# Designing a minibinder against Csm2

The target is the CRISPR system Cms protein Csm2, from Bacteroidota.

Target sequence: MEDLDKIHPEQLIKAAEDKGKALSKNLKTNQVRNFFSAVLSIKNKVELMGNDFKFNEIETELILLKPKLAYAAGRQTSVRPFKEFVDEALEALIKAKDKKKALENFFSLVESFVAYHKYHGGN

Starting binder sequence: SLSKKDLENIIKFAESLKEAVKKNPNMSDNGAEEFLISAVKKDGKDYTPELAVPMVEVVFDLQDIDPGDAEARIKALDEYLAKYKAELAQ

This is the structural model for those sequences.
Amino acid sequence: MEDLDKIHPEQLIKAAEDKGKALSKNLKTNQVRNFFSAVLSIKNKVELMGNDFKFNEIETELILLKPKLAYAAGRQTSVRPFKEFVDEALEALIKAKDKKKALENFFSLVESFVAYHKYHGGN
Amino acid sequence: SLSKKDLENIIKFAESLKEAVKKNPNMSDNGAEEFLISAVKKDGKDYTPELAVPMVEVVFDLQDIDPGDAEARIKALDEYLAKYKAELAQ
């Protein structure tokens, strides 16, 4: 996944759909509930900032997403493909020049993943 | 495995978290998360990437314990401290 701030919407949704379908049987979203809660918390903080967006206000929470998934994957190996998917996106986010746009695309990626995971019968 | 510096840092973190639980025996799950965030903001430049997983682990273990059961939370922290102090002594 290249530059997360520049990714075309169709590529973003396709990646989320493909991964959501691929993990629908083996990943239960409760296994990573703390991750989803953290993403929602970050999203809410970004929305509250509005025009006063400051990346440093949520940078620590964003960085902590990786060890949260590492811990979850250590407890249950079924989480590992999801961890790899998200880590690639987080690395692309960190490298992005437009942090706010990259964050918005990251939220869309995660939300679309959840939607397609459930669409394909995932719990 | 964790370095000596990493072990000292996780012990310091867990001891500080234990004191925070004693001061606020009804610390919420969000309160435990904010404690983690604050510690990383304050001291994160001194942390290795390997330290982050044990820090997340102890916070997640507290979040699996009822916030109203501070005694169980302190017991879990004491077990965590004993583990890392024993490893440091090797």

All structures here are computed, so every effect on binding is a prediction rather than a measurement.

## Helix 2 of the binder

The first mutant changes Ile37 to Leu in helix 2, and is predicted to bind much less tightly than the starting design, our initial template. Ile37 rests against target Thr60 and Glu61, whereas Leu keeps only Glu61. Binder Glu34 also loses its salt bridge to target Lys45, and Val53 leaves target Tyr71, although Asp64 gains a bridge to target Arg75. Ile and Leu are equally large but branch differently, so shape probably matters here.

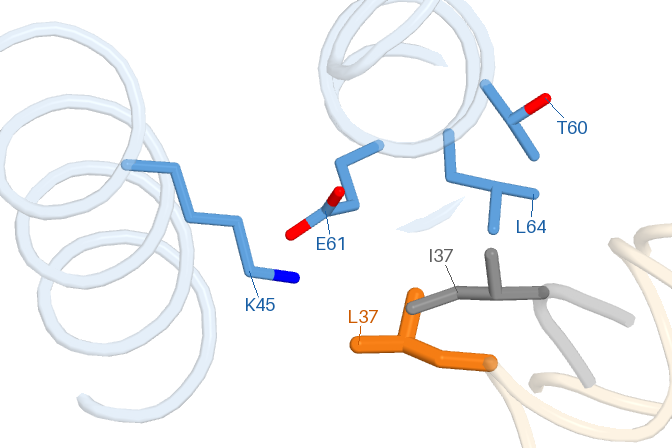
Ile37 to Leu near target Lys45, Thr60, Glu61 and Leu64, with the old side chain in gray, the new one in orange and target residues in blue. The close-ups each come from a single predicted structure, whose polar contacts are dashed; some don't hold up in repeat predictions, and the text doesn't count them.

Given Glu34 to Pro, the binder is expected to bind far worse. Glu34 pairs with target Lys45, while Pro finds no lasting partner and, lacking a backbone NH, may also disturb helix 2. Contacts shift in helix 3 too, where Val53 leaves target Pro67 and Tyr71. Lost charge and a strained backbone are both plausible causes.

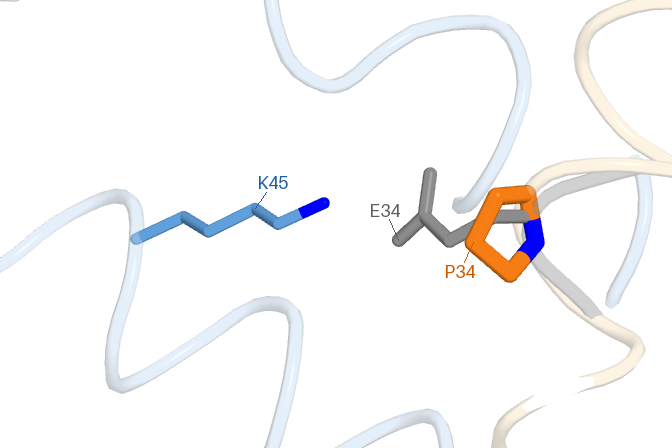
Glu34 to Pro beside target Lys45.

The next mutant combines Glu33 to Lys, Ile37 to Leu and, in helix 3, Ala52 to Gly. Its predicted affinity falls sharply, and no reliable bound arrangement emerges. In the template, Glu33 forms a salt bridge with target Lys68 and Ala52 touches target Pro67. Reversing the charge and removing the methyl group could each hurt, but Leu37 is already costly alone, so neither can be blamed from this result.

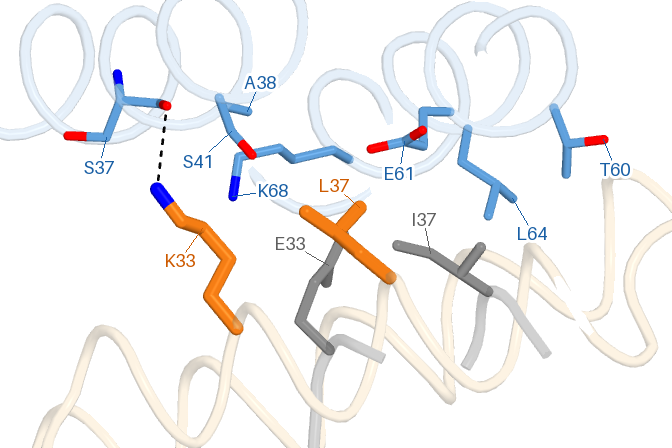
Ile37 to Leu and Glu33 to Lys, with target residues including Thr60, Glu61, Leu64 and Lys68.

## Helix 3 along target Pro67 and Tyr71

For Glu57 to Tyr, Asp61 to Gln and Asp64 to Gln together, the computed verdict is strongly detrimental. Tyr57 leans on target Tyr71, as Glu did. Asp61 only grazes that ring, and Asp64 grazes target Arg33 and Arg75, but neither Gln holds a contact. Binder Gln63 also loses its hydrogen bond to target Asn34. Removing three acids from a helix facing basic residues may explain the loss.

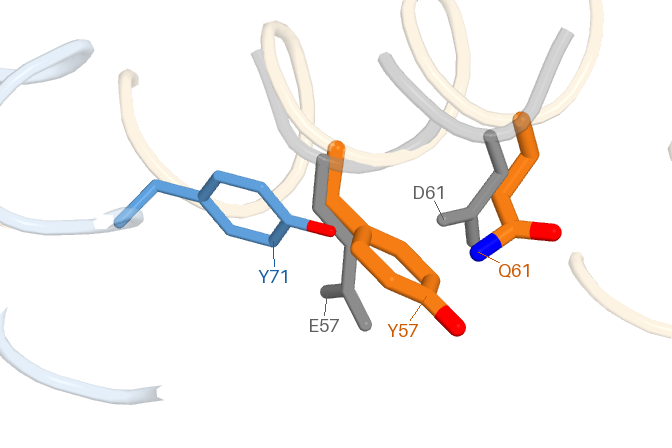
Glu57 to Tyr and Asp61 to Gln around target Tyr71.

With Phe60 to Ile, the modelled complex is much tighter than the template's. Ile meets the same target residues as Phe: Asn34, Lys68 and Tyr71. The new contacts lie further along helix 3, where Gln63 makes a backbone hydrogen bond with target Arg33 and Asp64 pairs with target Arg75. The smaller hydrophobic side chain may let this end settle closer. That Arg75 bridge also appears in the first two mutants, so it is no guarantee of improvement. This mutant becomes the template.

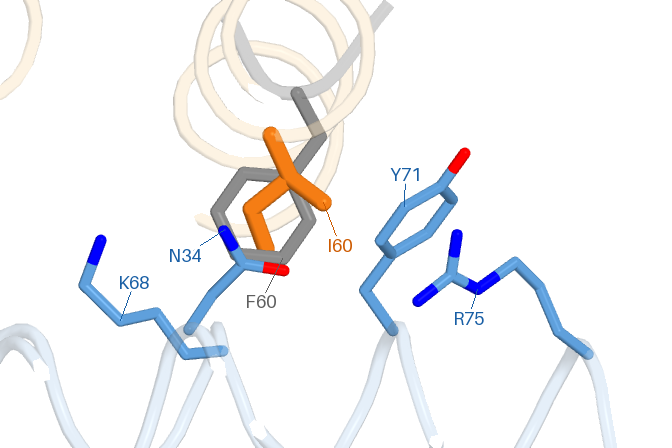
Phe60 to Ile among target Asn34, Lys68, Tyr71 and Arg75.

Given Glu8 to Lys, Pro49 to Glu and Ala52 to Met, the binder is predicted to bind better. Position 8, in helix 1, has no steady contact either way. Unlike Pro, Glu49 brushes target Lys66, Pro67, Ala70 and Lys83, while Met52 keeps Ala's contact with Pro67 and extends to target Ile63. Binder Val56 gains Tyr71, although Ile60 loses Lys68 and Gln63 loses its hydrogen bonds. Added hydrophobic contact and an acid near lysines could both help, but their shares are unknown. All three mutations enter the template.

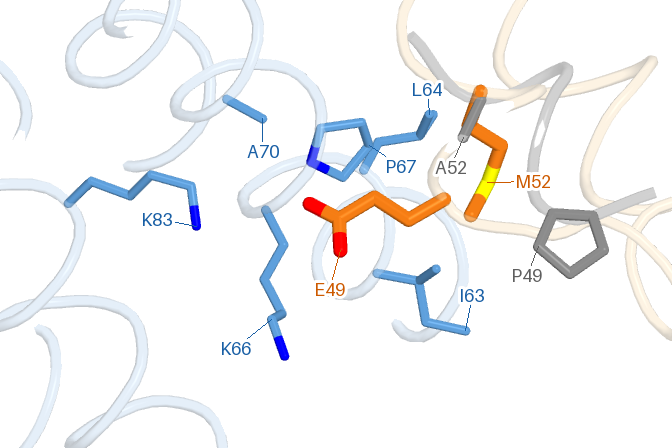
Ala52 to Met and Pro49 to Glu near target Ile63, Lys66, Pro67, Ala70 and Lys83.

With Ile37 to Tyr, Val56 to Asp and Glu57 to Tyr, predicted affinity drops steeply. The binder cannot be placed with confidence, so only the old contacts guide us. Val56 nestles against target Pro67, Lys68 and Tyr71, where burying a charge would probably cost much of its hydration. Tyr37 might also crowd target Thr60 and Glu61, and Tyr57 alters what meets Tyr71. These effects cannot be separated.

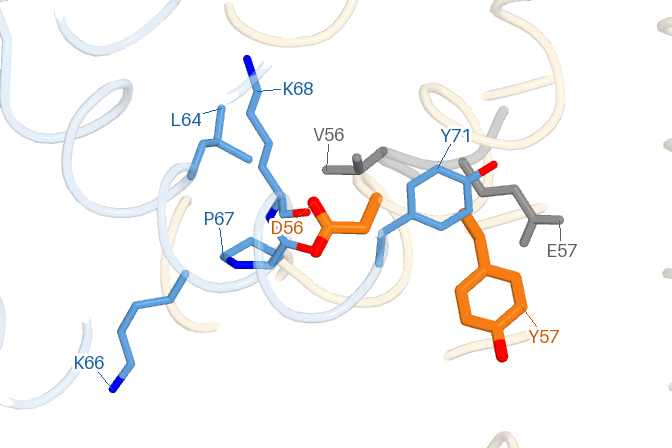
Val56 to Asp and Glu57 to Tyr, laid onto the earlier design's pose, near target Leu64, Pro67, Lys68 and Tyr71.

## Charged positions at and away from the interface

The modelled verdict on Glu33 to Arg, in helix 2, is detrimental. The salt bridge to target Lys68 disappears. Arg finds a new partner in target Glu61, but also brings its positive charge close to target Lys45. A replacement bridge apparently does not compensate when the surroundings favor an acid.

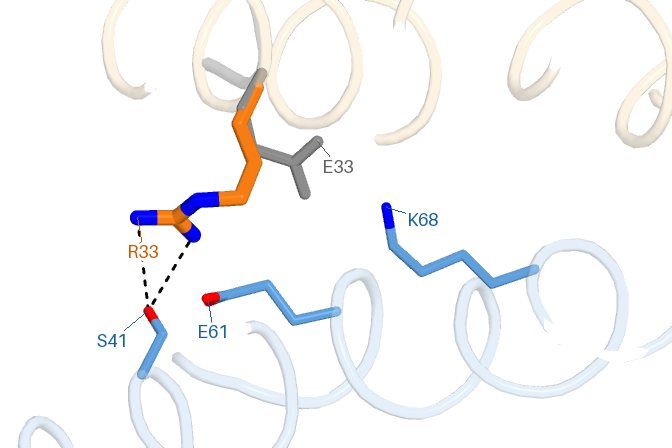
Glu33 to Arg near target Ser41, Glu61 and Lys68.

The Glu87 to Leu mutant is predicted to bind more tightly than the template. Neither side chain at this helix 4 position has a steady hold on the target. Elsewhere, binder Glu49 settles against target Lys66 and Pro67, while Val40 loses target Leu64. The contacts do not really explain the gain, which may be indirect. Leu87 is carried forward, and in this new template Glu49 also touches target Ala70 and forms a salt bridge with Lys83.

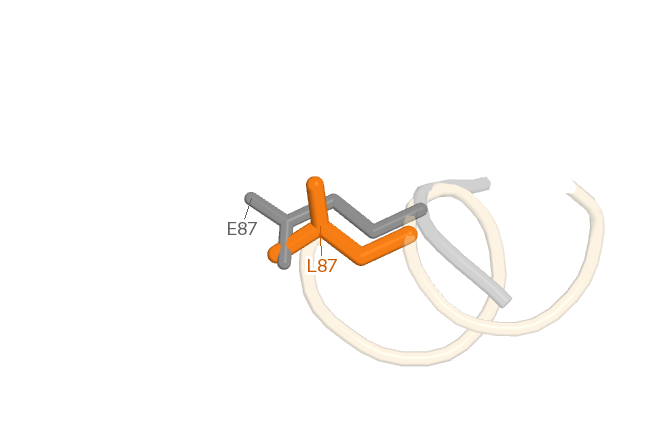
Glu87 to Leu, with no target residue close enough to be drawn.

If the binder receives Glu33 to Lys, Glu49 to Arg and Val56 to Leu, it is expected to bind far worse. No dependable complex is obtained. Two acids that paired with target Lys68 and Lys83 become positive, which should turn attraction into repulsion. Leu also adds bulk where Val56 meets target Pro67, Lys68 and Tyr71, but its own effect is hidden.

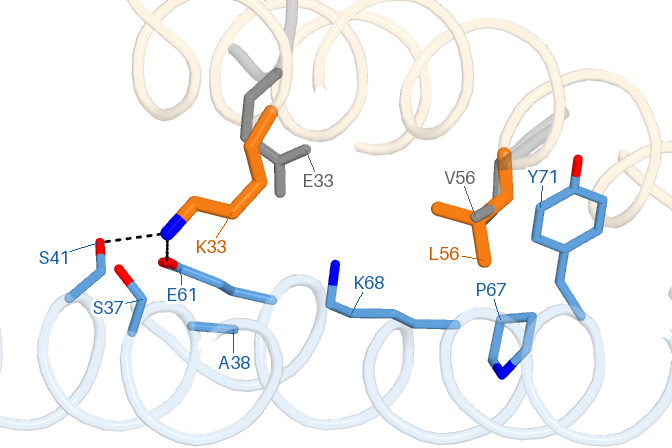
Val56 to Leu and Glu33 to Lys, with target residues including Glu61, Pro67, Lys68 and Tyr71.

## Side chains facing target Leu64 and Pro67

With Val40 to His in helix 2, computed affinity decreases. Val touches target Thr60, and His keeps that contact while also reaching target Ile63. Touching more of the target is therefore not enough. A polar ring may suit this largely nonpolar patch less well than a compact aliphatic group does.

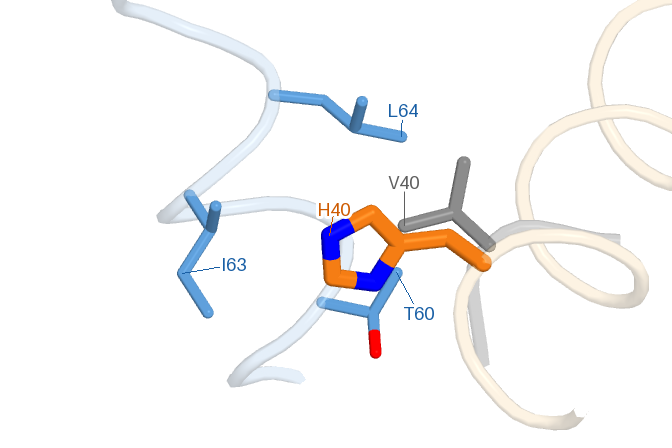
Val40 to His beside target Thr60, Ile63 and Leu64.

Leu36 to Val, one turn earlier, is also predicted to be detrimental. Leu sits against target Leu64, which the shorter Val hardly reaches. A new hydrogen bond between binder Asp61 and target Tyr71 does not make up the difference. Position 36 seems to need enough length to cover its hydrophobic partner.

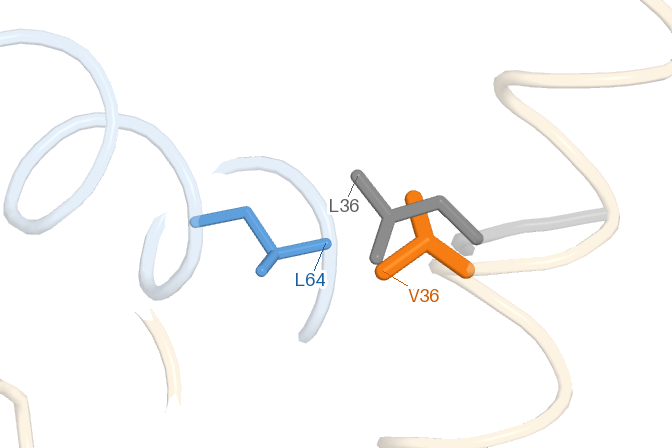
Leu36 to Val opposite target Leu64.

The Val53 to Met mutant, altered in helix 3, forms a much weaker predicted complex than the template. Val contacts target Pro67 and Tyr71, while Met trades Pro67 for Ala70. Binder Glu49 loses its bridge to target Lys83, and gains at Val40, Ile60 and Asp61 do not offset this. The longer side chain may displace the start of the helix.

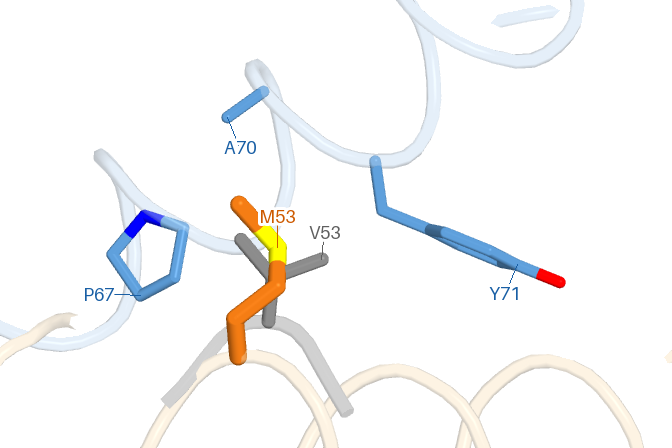
Val53 to Met near target Pro67, Ala70 and Tyr71.

Given Glu33 to Gln, Leu36 to Pro and Glu49 to Thr, the binder is expected to bind far worse, and its position on the target becomes uncertain. Neutral Gln and Thr cannot form the salt bridges to target Lys68 and Lys83. Pro replaces the partner of target Leu64 and could kink helix 2. Any of these might contribute.

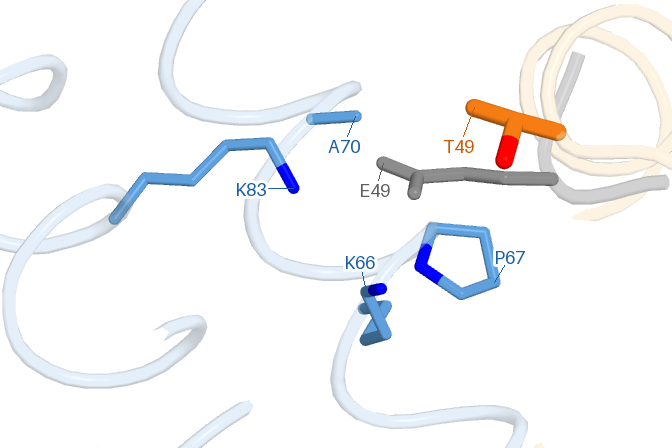
Glu49 to Thr, laid onto the earlier design's pose, near target Lys66, Pro67, Ala70 and Lys83.

## Around target Lys83 and Thr60

With Glu49 to Lys alone, predicted affinity falls sharply. Glu lies against target Lys66, Pro67 and Ala70 and pairs with Lys83, whereas Lys keeps none of these contacts, probably because the target's lysines repel it. Binder Ile37 and Met52 also lose target Thr60 and Ile63, respectively, though hydrogen bonds form at Asp61 and Gln63. This single mutation shows how much position 49 can matter.

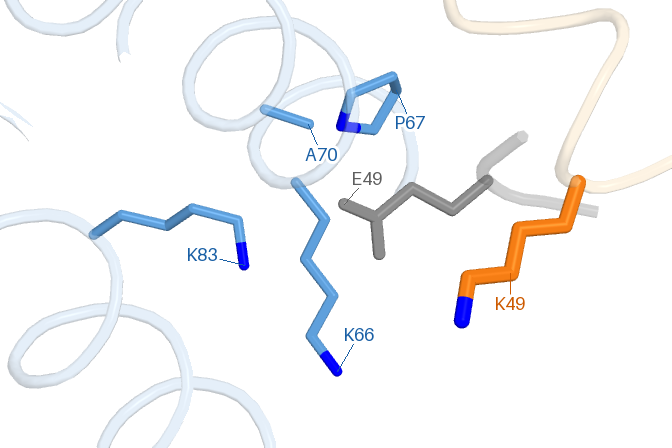
Glu49 to Lys near target Lys66, Pro67, Ala70 and Lys83.

For Val40 to Thr, Lys41 to Glu and Glu49 to Ser, the computed verdict is strongly detrimental. Both helix 2 positions still touch target Thr60, but the short, neutral Ser49 loses all of Glu's contacts. That loss is the most visible suspect, although the added polarity at 40 and reversed charge at 41 may share the blame.

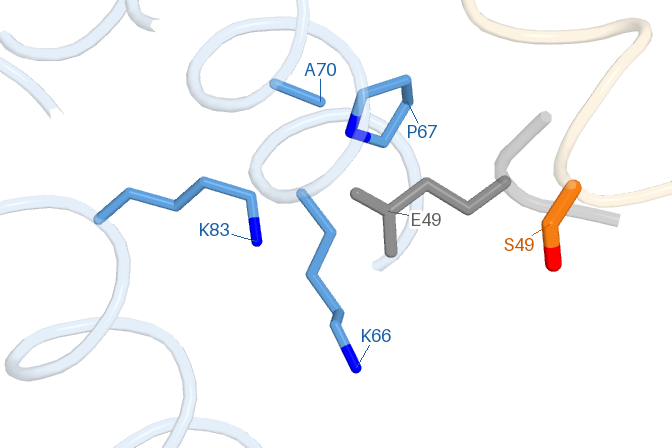
Glu49 to Ser near target Lys66, Pro67, Ala70 and Lys83.

The Val53 to Tyr mutant is modelled as binding less tightly than the template. Like Met, Tyr swaps target Pro67 for Ala70, keeps Tyr71 and costs Glu49 its bridge to Lys83. Binder Met52 shifts from Pro67 to Leu64, Ile37 leaves Thr60, and Asp29 gains a bridge to target Arg33. Tyr is bulkier than Met yet does less harm, so the penalty does not simply track size. Both results suggest that Val's fit against Pro67 matters.

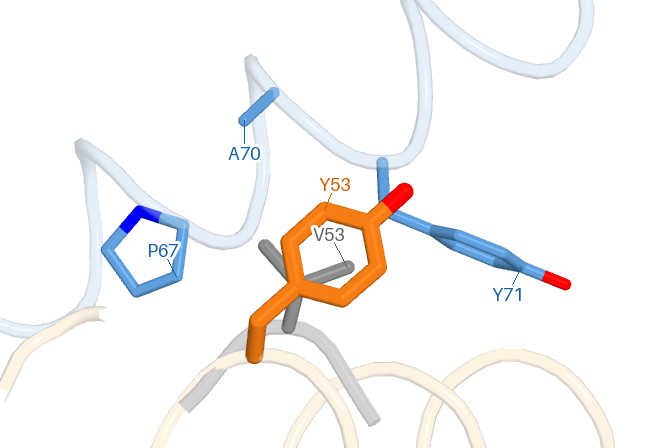
Val53 to Tyr near target Pro67, Ala70 and Tyr71.

With Lys41 to Gly in helix 2, the binder is expected to bind about as well as before. Lys rests on target Thr60, which Gly scarcely touches, so this contact appears to contribute little. The template keeps Lys41.

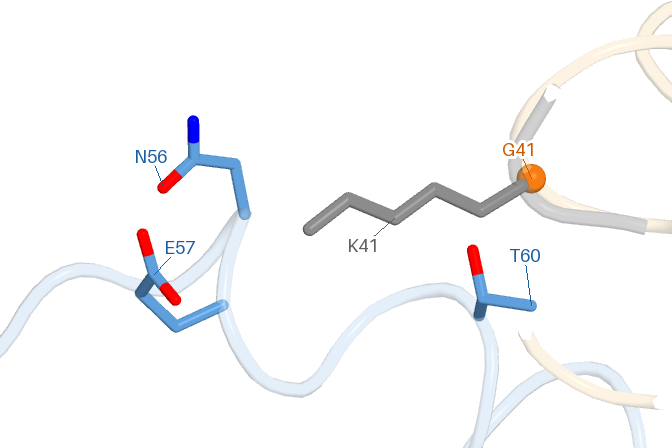
Lys41 to Gly near target Asn56, Glu57 and Thr60.

## What Csm2 wants from a binder

The best design carries Glu8 to Lys, Pro49 to Glu, Ala52 to Met, Phe60 to Ile and Glu87 to Leu. It has a confidently modelled interface and is predicted to bind far better than the starting design.

Final binder sequence: SLSKKDLKNIIKFAESLKEAVKKNPNMSDNGAEEFLISAVKKDGKDYTEELMVPMVEVVIDLQDIDPGDAEARIKALDEYLAKYKALLAQ

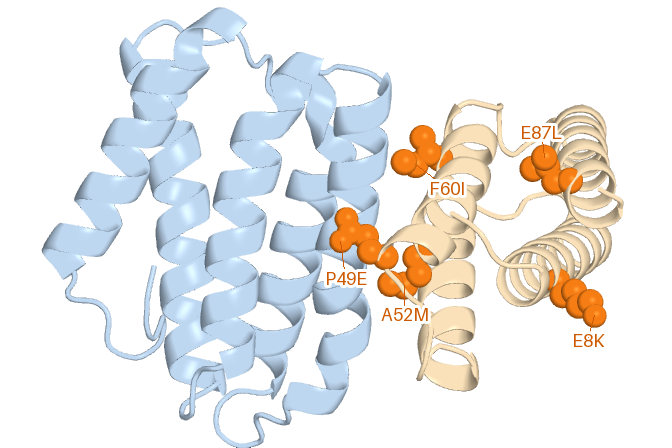
The final complex, with the target in pale blue, the binder in pale orange and the side chains that differ from the start as orange spheres.

The predictions favor a closely fitted aliphatic surface on binder helices 2 and 3. Helix 2 does best with Leu36 reaching target Leu64, Ile37 against Thr60 and Glu61, and compact Val40 against Thr60. In helix 3, Val53 suits target Pro67 and Tyr71, and Ile is preferred to Phe at 60, beside target Asn34 and Tyr71. Met52 and Val56 complete the cover over Pro67, although neither position was changed alone.

Around this surface, the predictions favor acids facing the target's basic residues: Glu33 with Lys68, Glu34 with Lys45 and Glu49 with Lys83. Binder Asp64 pairs with target Arg33 in the final model, but its own contribution is untested. Position 41 seems tolerant, and Leu87 is predicted to help for unclear reasons.

The changes to avoid, on these predictions, are positive charge at 33 or 49, proline at 34, a shorter side chain at 36, Leu at 37, His at 40, and larger side chains at 53 that give up contact with target Pro67.